# Designing a nanobody against a bacterial Roadblock/LAMTOR2 protein

A phenylalanine in a surface loop marks this site on the target, a bacterial Roadblock/LAMTOR2 domain-containing protein. The binder is a nanobody of 121 residues. Every structure and every gain or loss in binding below is a computational prediction, unconfirmed by experiment.

Target sequence, possibly one domain of the protein: MFKESLATLLDNLPGARSATVMGFDGIAIDSVDAADALGDEQSAAVELAAVTTQLRRAAEGLGAGDVQEVTLETERQVTLLRPLTSEYLLAVTLARQGFIGQARYRMRVIAPKLAAELS

Starting nanobody: QVQLVESGGGLVQAGGSLRLSCAASGRTFSNYPMGWFRQAPGKEREFVAVVGGDGDGTDYAHSVKGRFTISRDNAKNTVYLQMNSLKPEDTAVYYCAVDPYYSPSDDIEYWGQGTQVTVSS

Numbering runs sequentially along each chain, without an antibody scheme. The target's phenylalanine, Phe99, lies against the binder's Pro33, Phe37, Val50, Ala97 and Asp99. The binder loop CDR2 meets target Arg96 and Gln97, while CDR3 meets the helix beginning at target Ile100.

Each mutant is built on, and compared with, the current lead, initially the starting nanobody. All substitutions are in the binder.

## D56L/S105I

What happens when polar residues in CDR2 and CDR3 become hydrophobic?

Result: The pair is predicted to be very harmful, and the mutant cannot be placed reliably on the target. Binder Asp56 forms a salt bridge with target Arg96, which leucine cannot do, while binder Ser105 only grazes target Arg108. Losing the charge pair may contribute, but neither substitution is tested alone.

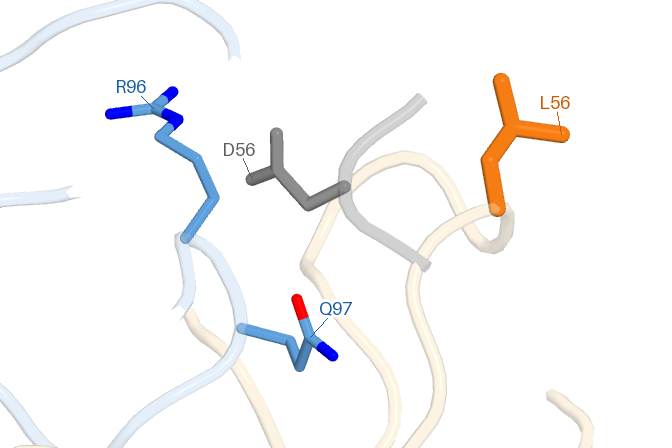
D56L near target Arg96 and Gln97, overlaid on the earlier pose, with the old side chain gray, the new one orange and target residues blue. Throughout, dashed lines are the polar contacts of just the one model drawn; the text goes by what most predictions agree on, which may be fewer bonds.

## Y101F/S105M

How does CDR3 respond to phenylalanine at 101 and methionine at 105?

Result: The modelled interface deteriorates sharply, with no dependable pose. Binder Tyr101 rests against target Ile100, a contact phenylalanine could in principle keep, and binder Ser105 is peripheral. The contacts do not explain so large an effect.

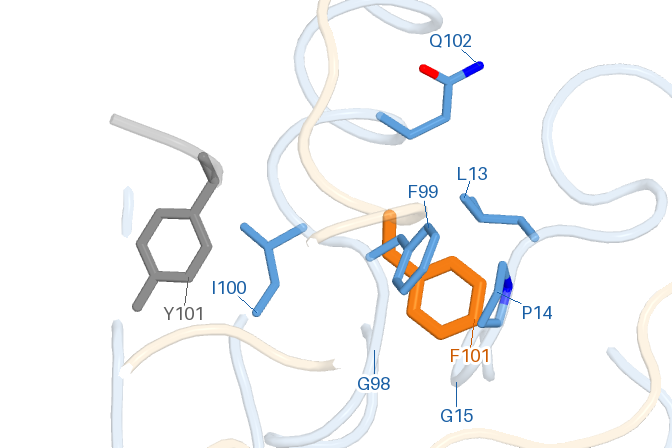
Y101F overlaid on the earlier pose, near target Pro14, Phe99 and Ile100.

## G35V/T58S

What follows from adding bulk in CDR1 and trimming a methyl group in CDR2?

Result: The modelled interaction gets much weaker, and its geometry is uncertain. Binder Gly35 sits at the edge of target Phe99, where valine may crowd the ring. Binder Thr58 has a backbone hydrogen bond with target Gln97, which serine need not break.

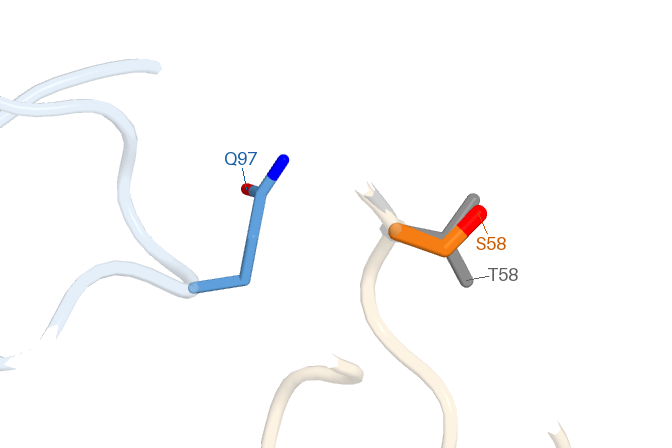
T58S overlaid on the earlier pose, beside target Gln97.

## Y32S/P33V

What do two neighboring substitutions in CDR1 do?

Result: They are predicted to be very harmful, leaving no trustworthy pose. Binder Tyr32 has no steady partner, whereas Pro33 lies against target Gly98 and Phe99. Proline's rigid ring may shape this contact, though the two effects cannot be separated.

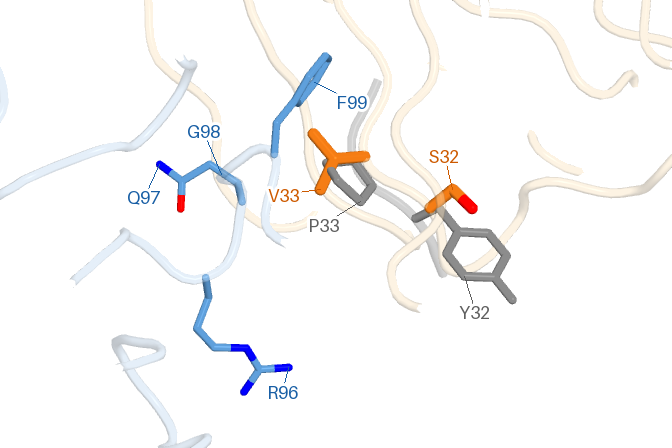
Y32S/P33V near target Gln97, Gly98 and Phe99.

## P33L/S105E

What about leucine in CDR1 with an added negative charge in CDR3?

Result: The modelled interface deteriorates greatly, and the binder's position is unresolved. Glutamate at binder position 105 could in principle attract target Arg108. Leucine, however, replaces the compact proline beside target Gly98 and Phe99, and may fit poorly there.

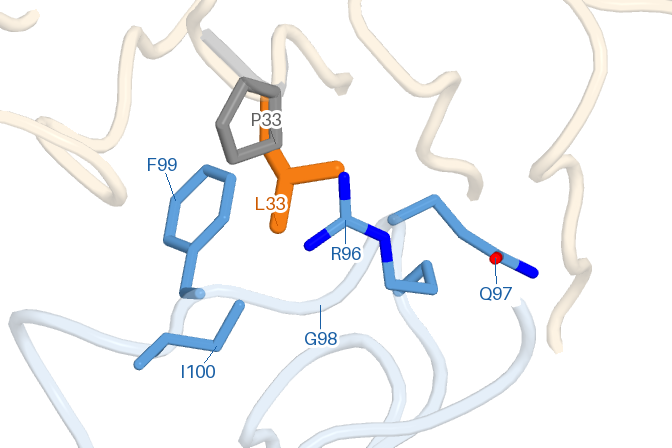
P33L overlaid on the earlier pose, near target Gly98 and Phe99.

## V51A/E109D

What is the effect of shortening one side chain each in CDR2 and CDR3?

Result: The pair is predicted to be harmless but no real gain, so the current lead stays. Binder Ala51 brushes target Gln97 just as valine does. Binder Asp109 touches target Phe99 where glutamate touches Gln102, apparently an even trade.

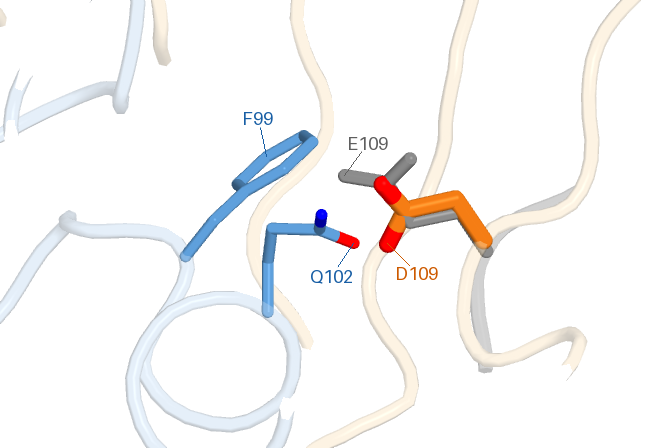
E109D beside target Phe99 and Gln102.

## S105T/D107Y

How does CDR3 fare with threonine at 105 and tyrosine at 107?

Result: The modelled interface improves, and this mutant becomes the current lead. Binder Asp107 has no steady partner, but tyrosine lies against target Gly101, Gln102 and Tyr105. A helical glycine leaves room for a flat ring, so this new contact plausibly explains the gain, though it is not isolated. Binder Thr105 still only skims target Arg108, and binder Glu109 loses its packing against target Gln102.

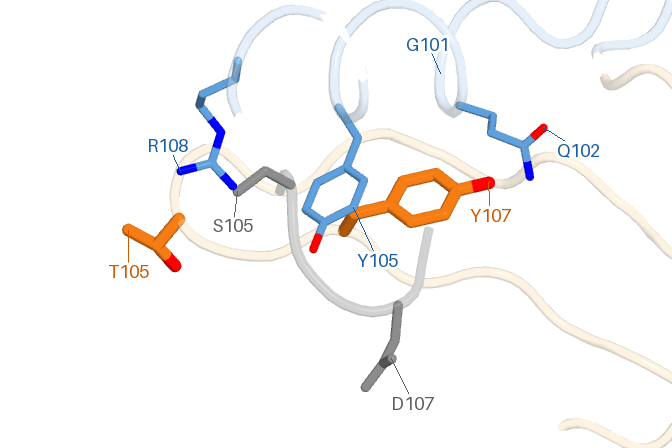
S105T/D107Y beside target Gly101, Gln102, Tyr105 and Arg108.

## G52A/D99I

What comes of alanine in CDR2 and isoleucine in CDR3?

Result: The modelled interaction gets far weaker, with no reliable docking arrangement. Binder Asp99 touches target Phe99 and Gly101 and hydrogen-bonds to the backbone of target Ile100, Gly101 and Gln102. A carboxylate suits the free NH groups at the start of a helix, and isoleucine cannot accept their bonds. Alanine at binder position 52, near target Gln97, may also contribute.

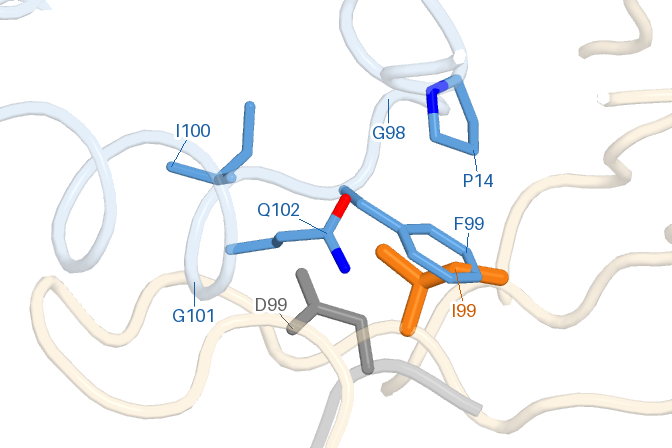
D99I overlaid on the earlier pose, near target Phe99, Ile100, Gly101 and Gln102.

## T58I/Y107Q

What happens with isoleucine in CDR2 and glutamine in CDR3?

Result: The pair is predicted to be very harmful, and the binder shifts. Binder Ile58 lacks threonine's backbone hydrogen bond with target Gln97. Binder Gln107 keeps contact with target Tyr105 but not Gly101 or Gln102, consistent with a ring covering that surface better. Binder Phe47 and Tyr102 also lose packing against target Asn12 and Arg104, respectively.

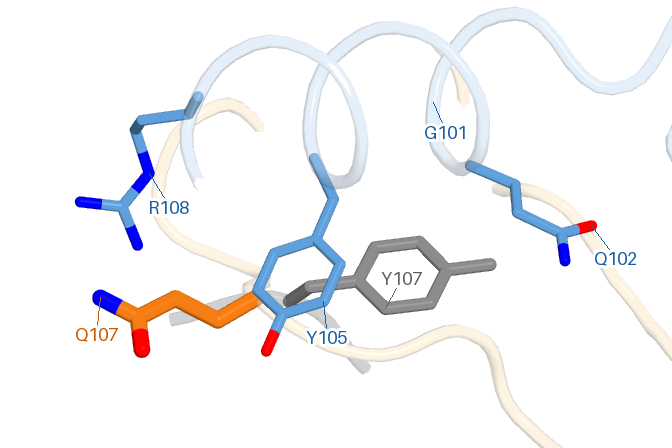
Y107Q near target Gly101, Gln102, Tyr105 and Arg108.

## D56G/E109A

What does removing two acidic side chains do?

Result: The modelled interaction gets weaker. In the current lead, binder Asp56 touches target Arg96 and Gln97 and forms a salt bridge with the arginine, while binder Glu109 hydrogen-bonds to target Gln102. Neither replacement holds a steady contact, so either loss could be responsible.

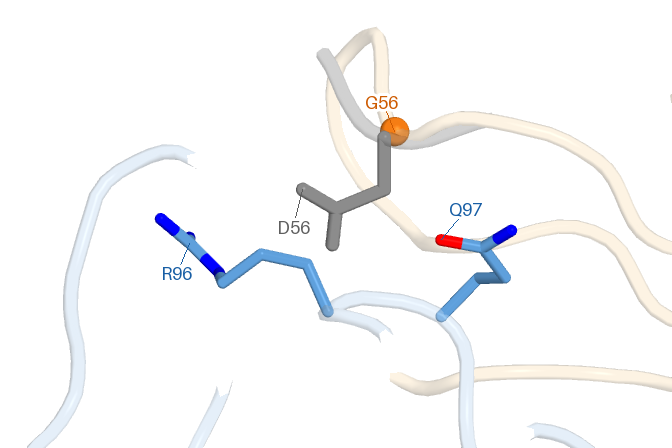
D56G near target Arg96 and Gln97.

## T58N/A97W

What follows from asparagine in CDR2 and tryptophan at the base of CDR3?

Result: The modelled interface deteriorates severely, and no convincing pose emerges. Binder Ala97 sits directly against target Phe99, where tryptophan probably takes up space the target's ring needs. Whether binder Asn58 could keep the backbone bond with target Gln97 is unknown.

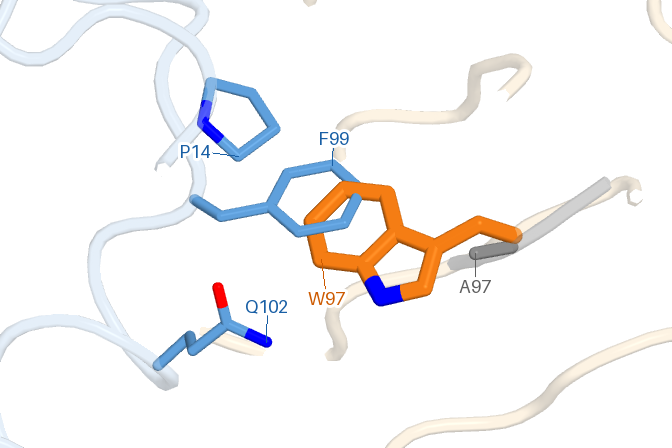
A97W overlaid on the earlier pose, near target Pro14, Phe99 and Gln102.

## G52Q/G57L

How does CDR2 respond when two glycines gain side chains?

Result: The substitutions are predicted to be very harmful, and the binder has no settled placement. Both glycines lightly touch target Gln97. They may allow a close approach or a backbone turn that larger residues hinder.

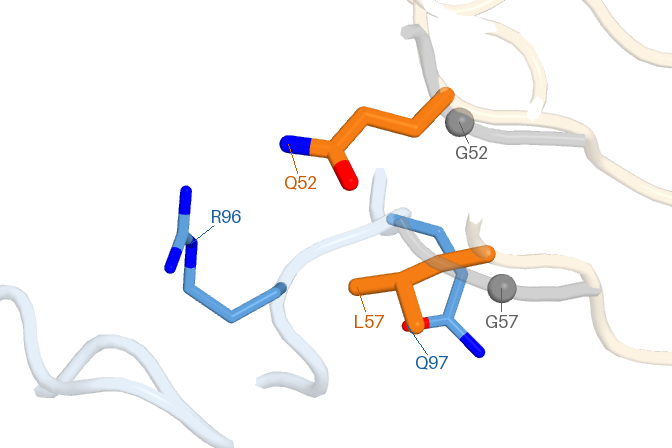
G52Q/G57L near target Arg96 and Gln97.

## D59S/Y101R

What about dropping a negative charge in CDR2 and adding a positive one in CDR3?

Result: The modelled interaction gets stronger, making this the current lead. Binder Asp59 only grazes target Gly15 and Gln97, and in the starting design sits near the like-charged target Asp36. Neutral serine hydrogen-bonds to both Asp36 and Gln97.

Binder Tyr101 has no steady contact by this stage. Arginine forms a salt bridge with target Glu73, touches target Ile100 and hydrogen-bonds to the backbone of target Arg96, despite that residue's positive charge. Binder Tyr102 loses contact with target Arg104. Either substitution could account for the gain.

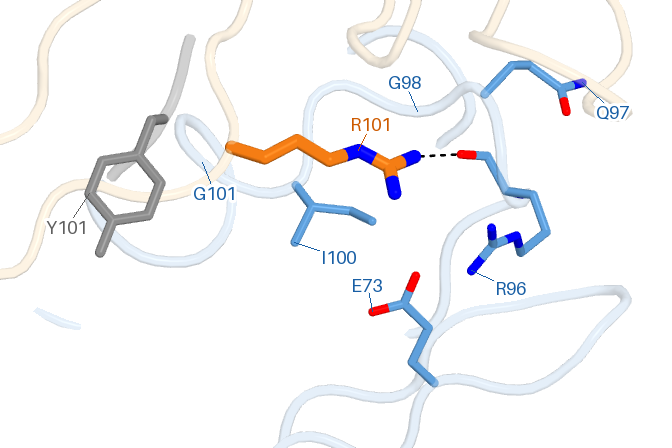
Y101R near target Glu73, Arg96 and Ile100, with the old binder overlaid on the new pose.

## Y32S/D99E

What is the effect of serine in CDR1 with a longer acid in CDR3?

Result: The modelled interface improves, and the mutant takes over as the current lead. Binder Glu99 keeps all of aspartate's contacts, including the bonds to the target's helix backbone, and binder position 32 still has no steady partner. Binder Tyr102 gains a hydrogen bond to target Glu73, while binder Arg101 loses its contacts with target Glu73 and Ile100. These exchanges do not clearly explain the gain. Y32S is evidently tolerable here, which casts suspicion on P33V in their earlier pairing.

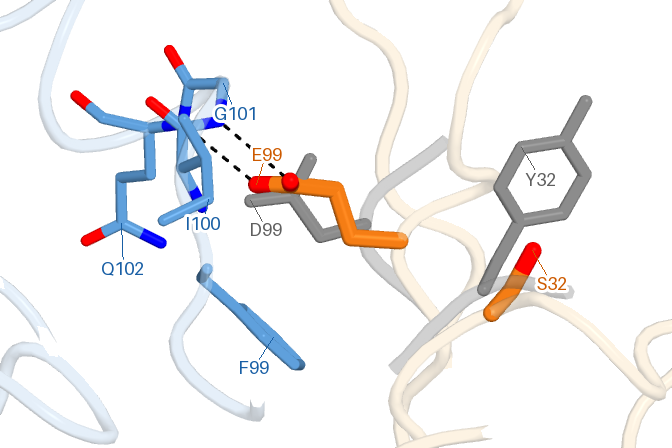
Y32S/D99E with target Phe99, Ile100, Gly101 and Gln102.

## T58L/Y102N

What comes of leucine in CDR2 and asparagine in CDR3?

Result: The pair is predicted to be harmful. Binder Leu58 keeps the backbone bond with target Gln97, so that bond does not require threonine. Binder Asn102, perhaps too short, loses tyrosine's bond to target Glu73. Elsewhere, binder Asp56 loses packing against target Arg96 and binder Gly57 its backbone bond with target Gln97, although binder Pro33 gains contact with Gln97.

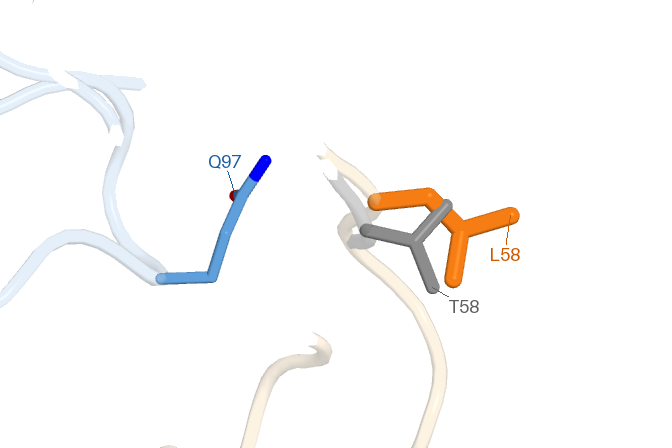
T58L beside target Gln97.

## P33V/Y102R

What happens with valine in CDR1 and arginine in CDR3?

Result: The modelled interaction gets much weaker. Binder Val33 keeps proline's contact with target Phe99 and adds Gln97. Despite its complementary charge, binder Arg102 does not take over tyrosine's bond to target Glu73, and binder Arg101 loses a bond to the backbone of target Gly98. The lost polar contacts, a less rigid CDR1, or both may be responsible.

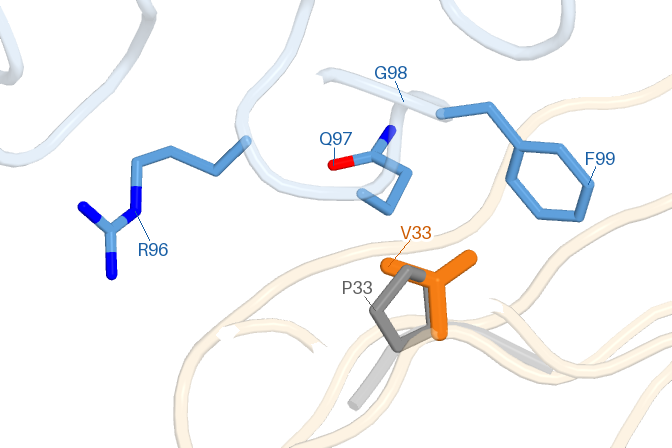
P33V near target Gln97, Gly98 and Phe99.

## The final design

The best design overall carries Y32S/D59S/Y101R/D99E/S105T/D107Y. Its modelled interaction is far stronger than the starting nanobody's, and its interface is predicted with confidence.

Final sequence: QVQLVESGGGLVQAGGSLRLSCAASGRTFSNSPMGWFRQAPGKEREFVAVVGGDGDGTSYAHSVKGRFTISRDNAKNTVYLQMNSLKPEDTAVYYCAVEPRYSPTDYIEYWGQGTQVTVSS

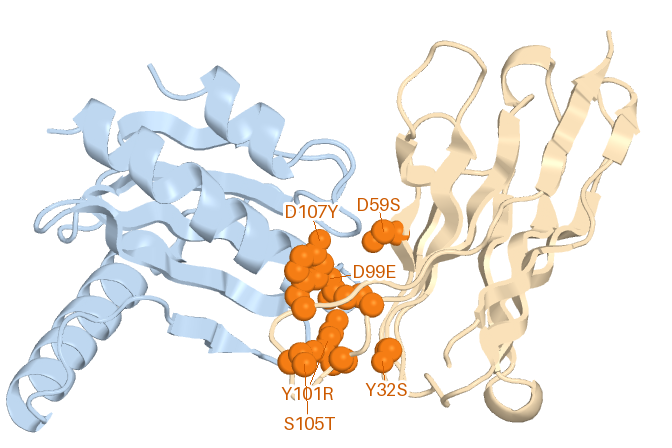
The final complex, with the target pale blue, the binder pale orange and the substituted side chains as orange spheres.

## What this target wants from a binder

The predictions favor a snug hydrophobic cradle for target Phe99 and Pro14, built from binder Pro33, Phe37, Phe47, Val50 and Ala97. At the target's helix, they favor an acid at binder position 99 to bond with the backbone, and tyrosine at 107 to cover target Gly101, Gln102 and Tyr105.

Around this core, the favored binder residues are polar. Asp56 pairs with target Arg96, the backbone at 57 and 58 bonds with target Gln97, and neutral Ser59 reaches target Asp36 and Gln97. Arg101 bonds to the target's loop backbone, Tyr102 to target Glu73 and Glu109 to target Gln102, while Asp106 forms a salt bridge with target Arg108.

The predictions argue against replacing binder Pro33 or Tyr102, enlarging Ala97 or the glycines at 35, 52 and 57, and removing the acids at 56 and 99. Because every mutant pairs two substitutions, these preferences for individual positions remain inferences.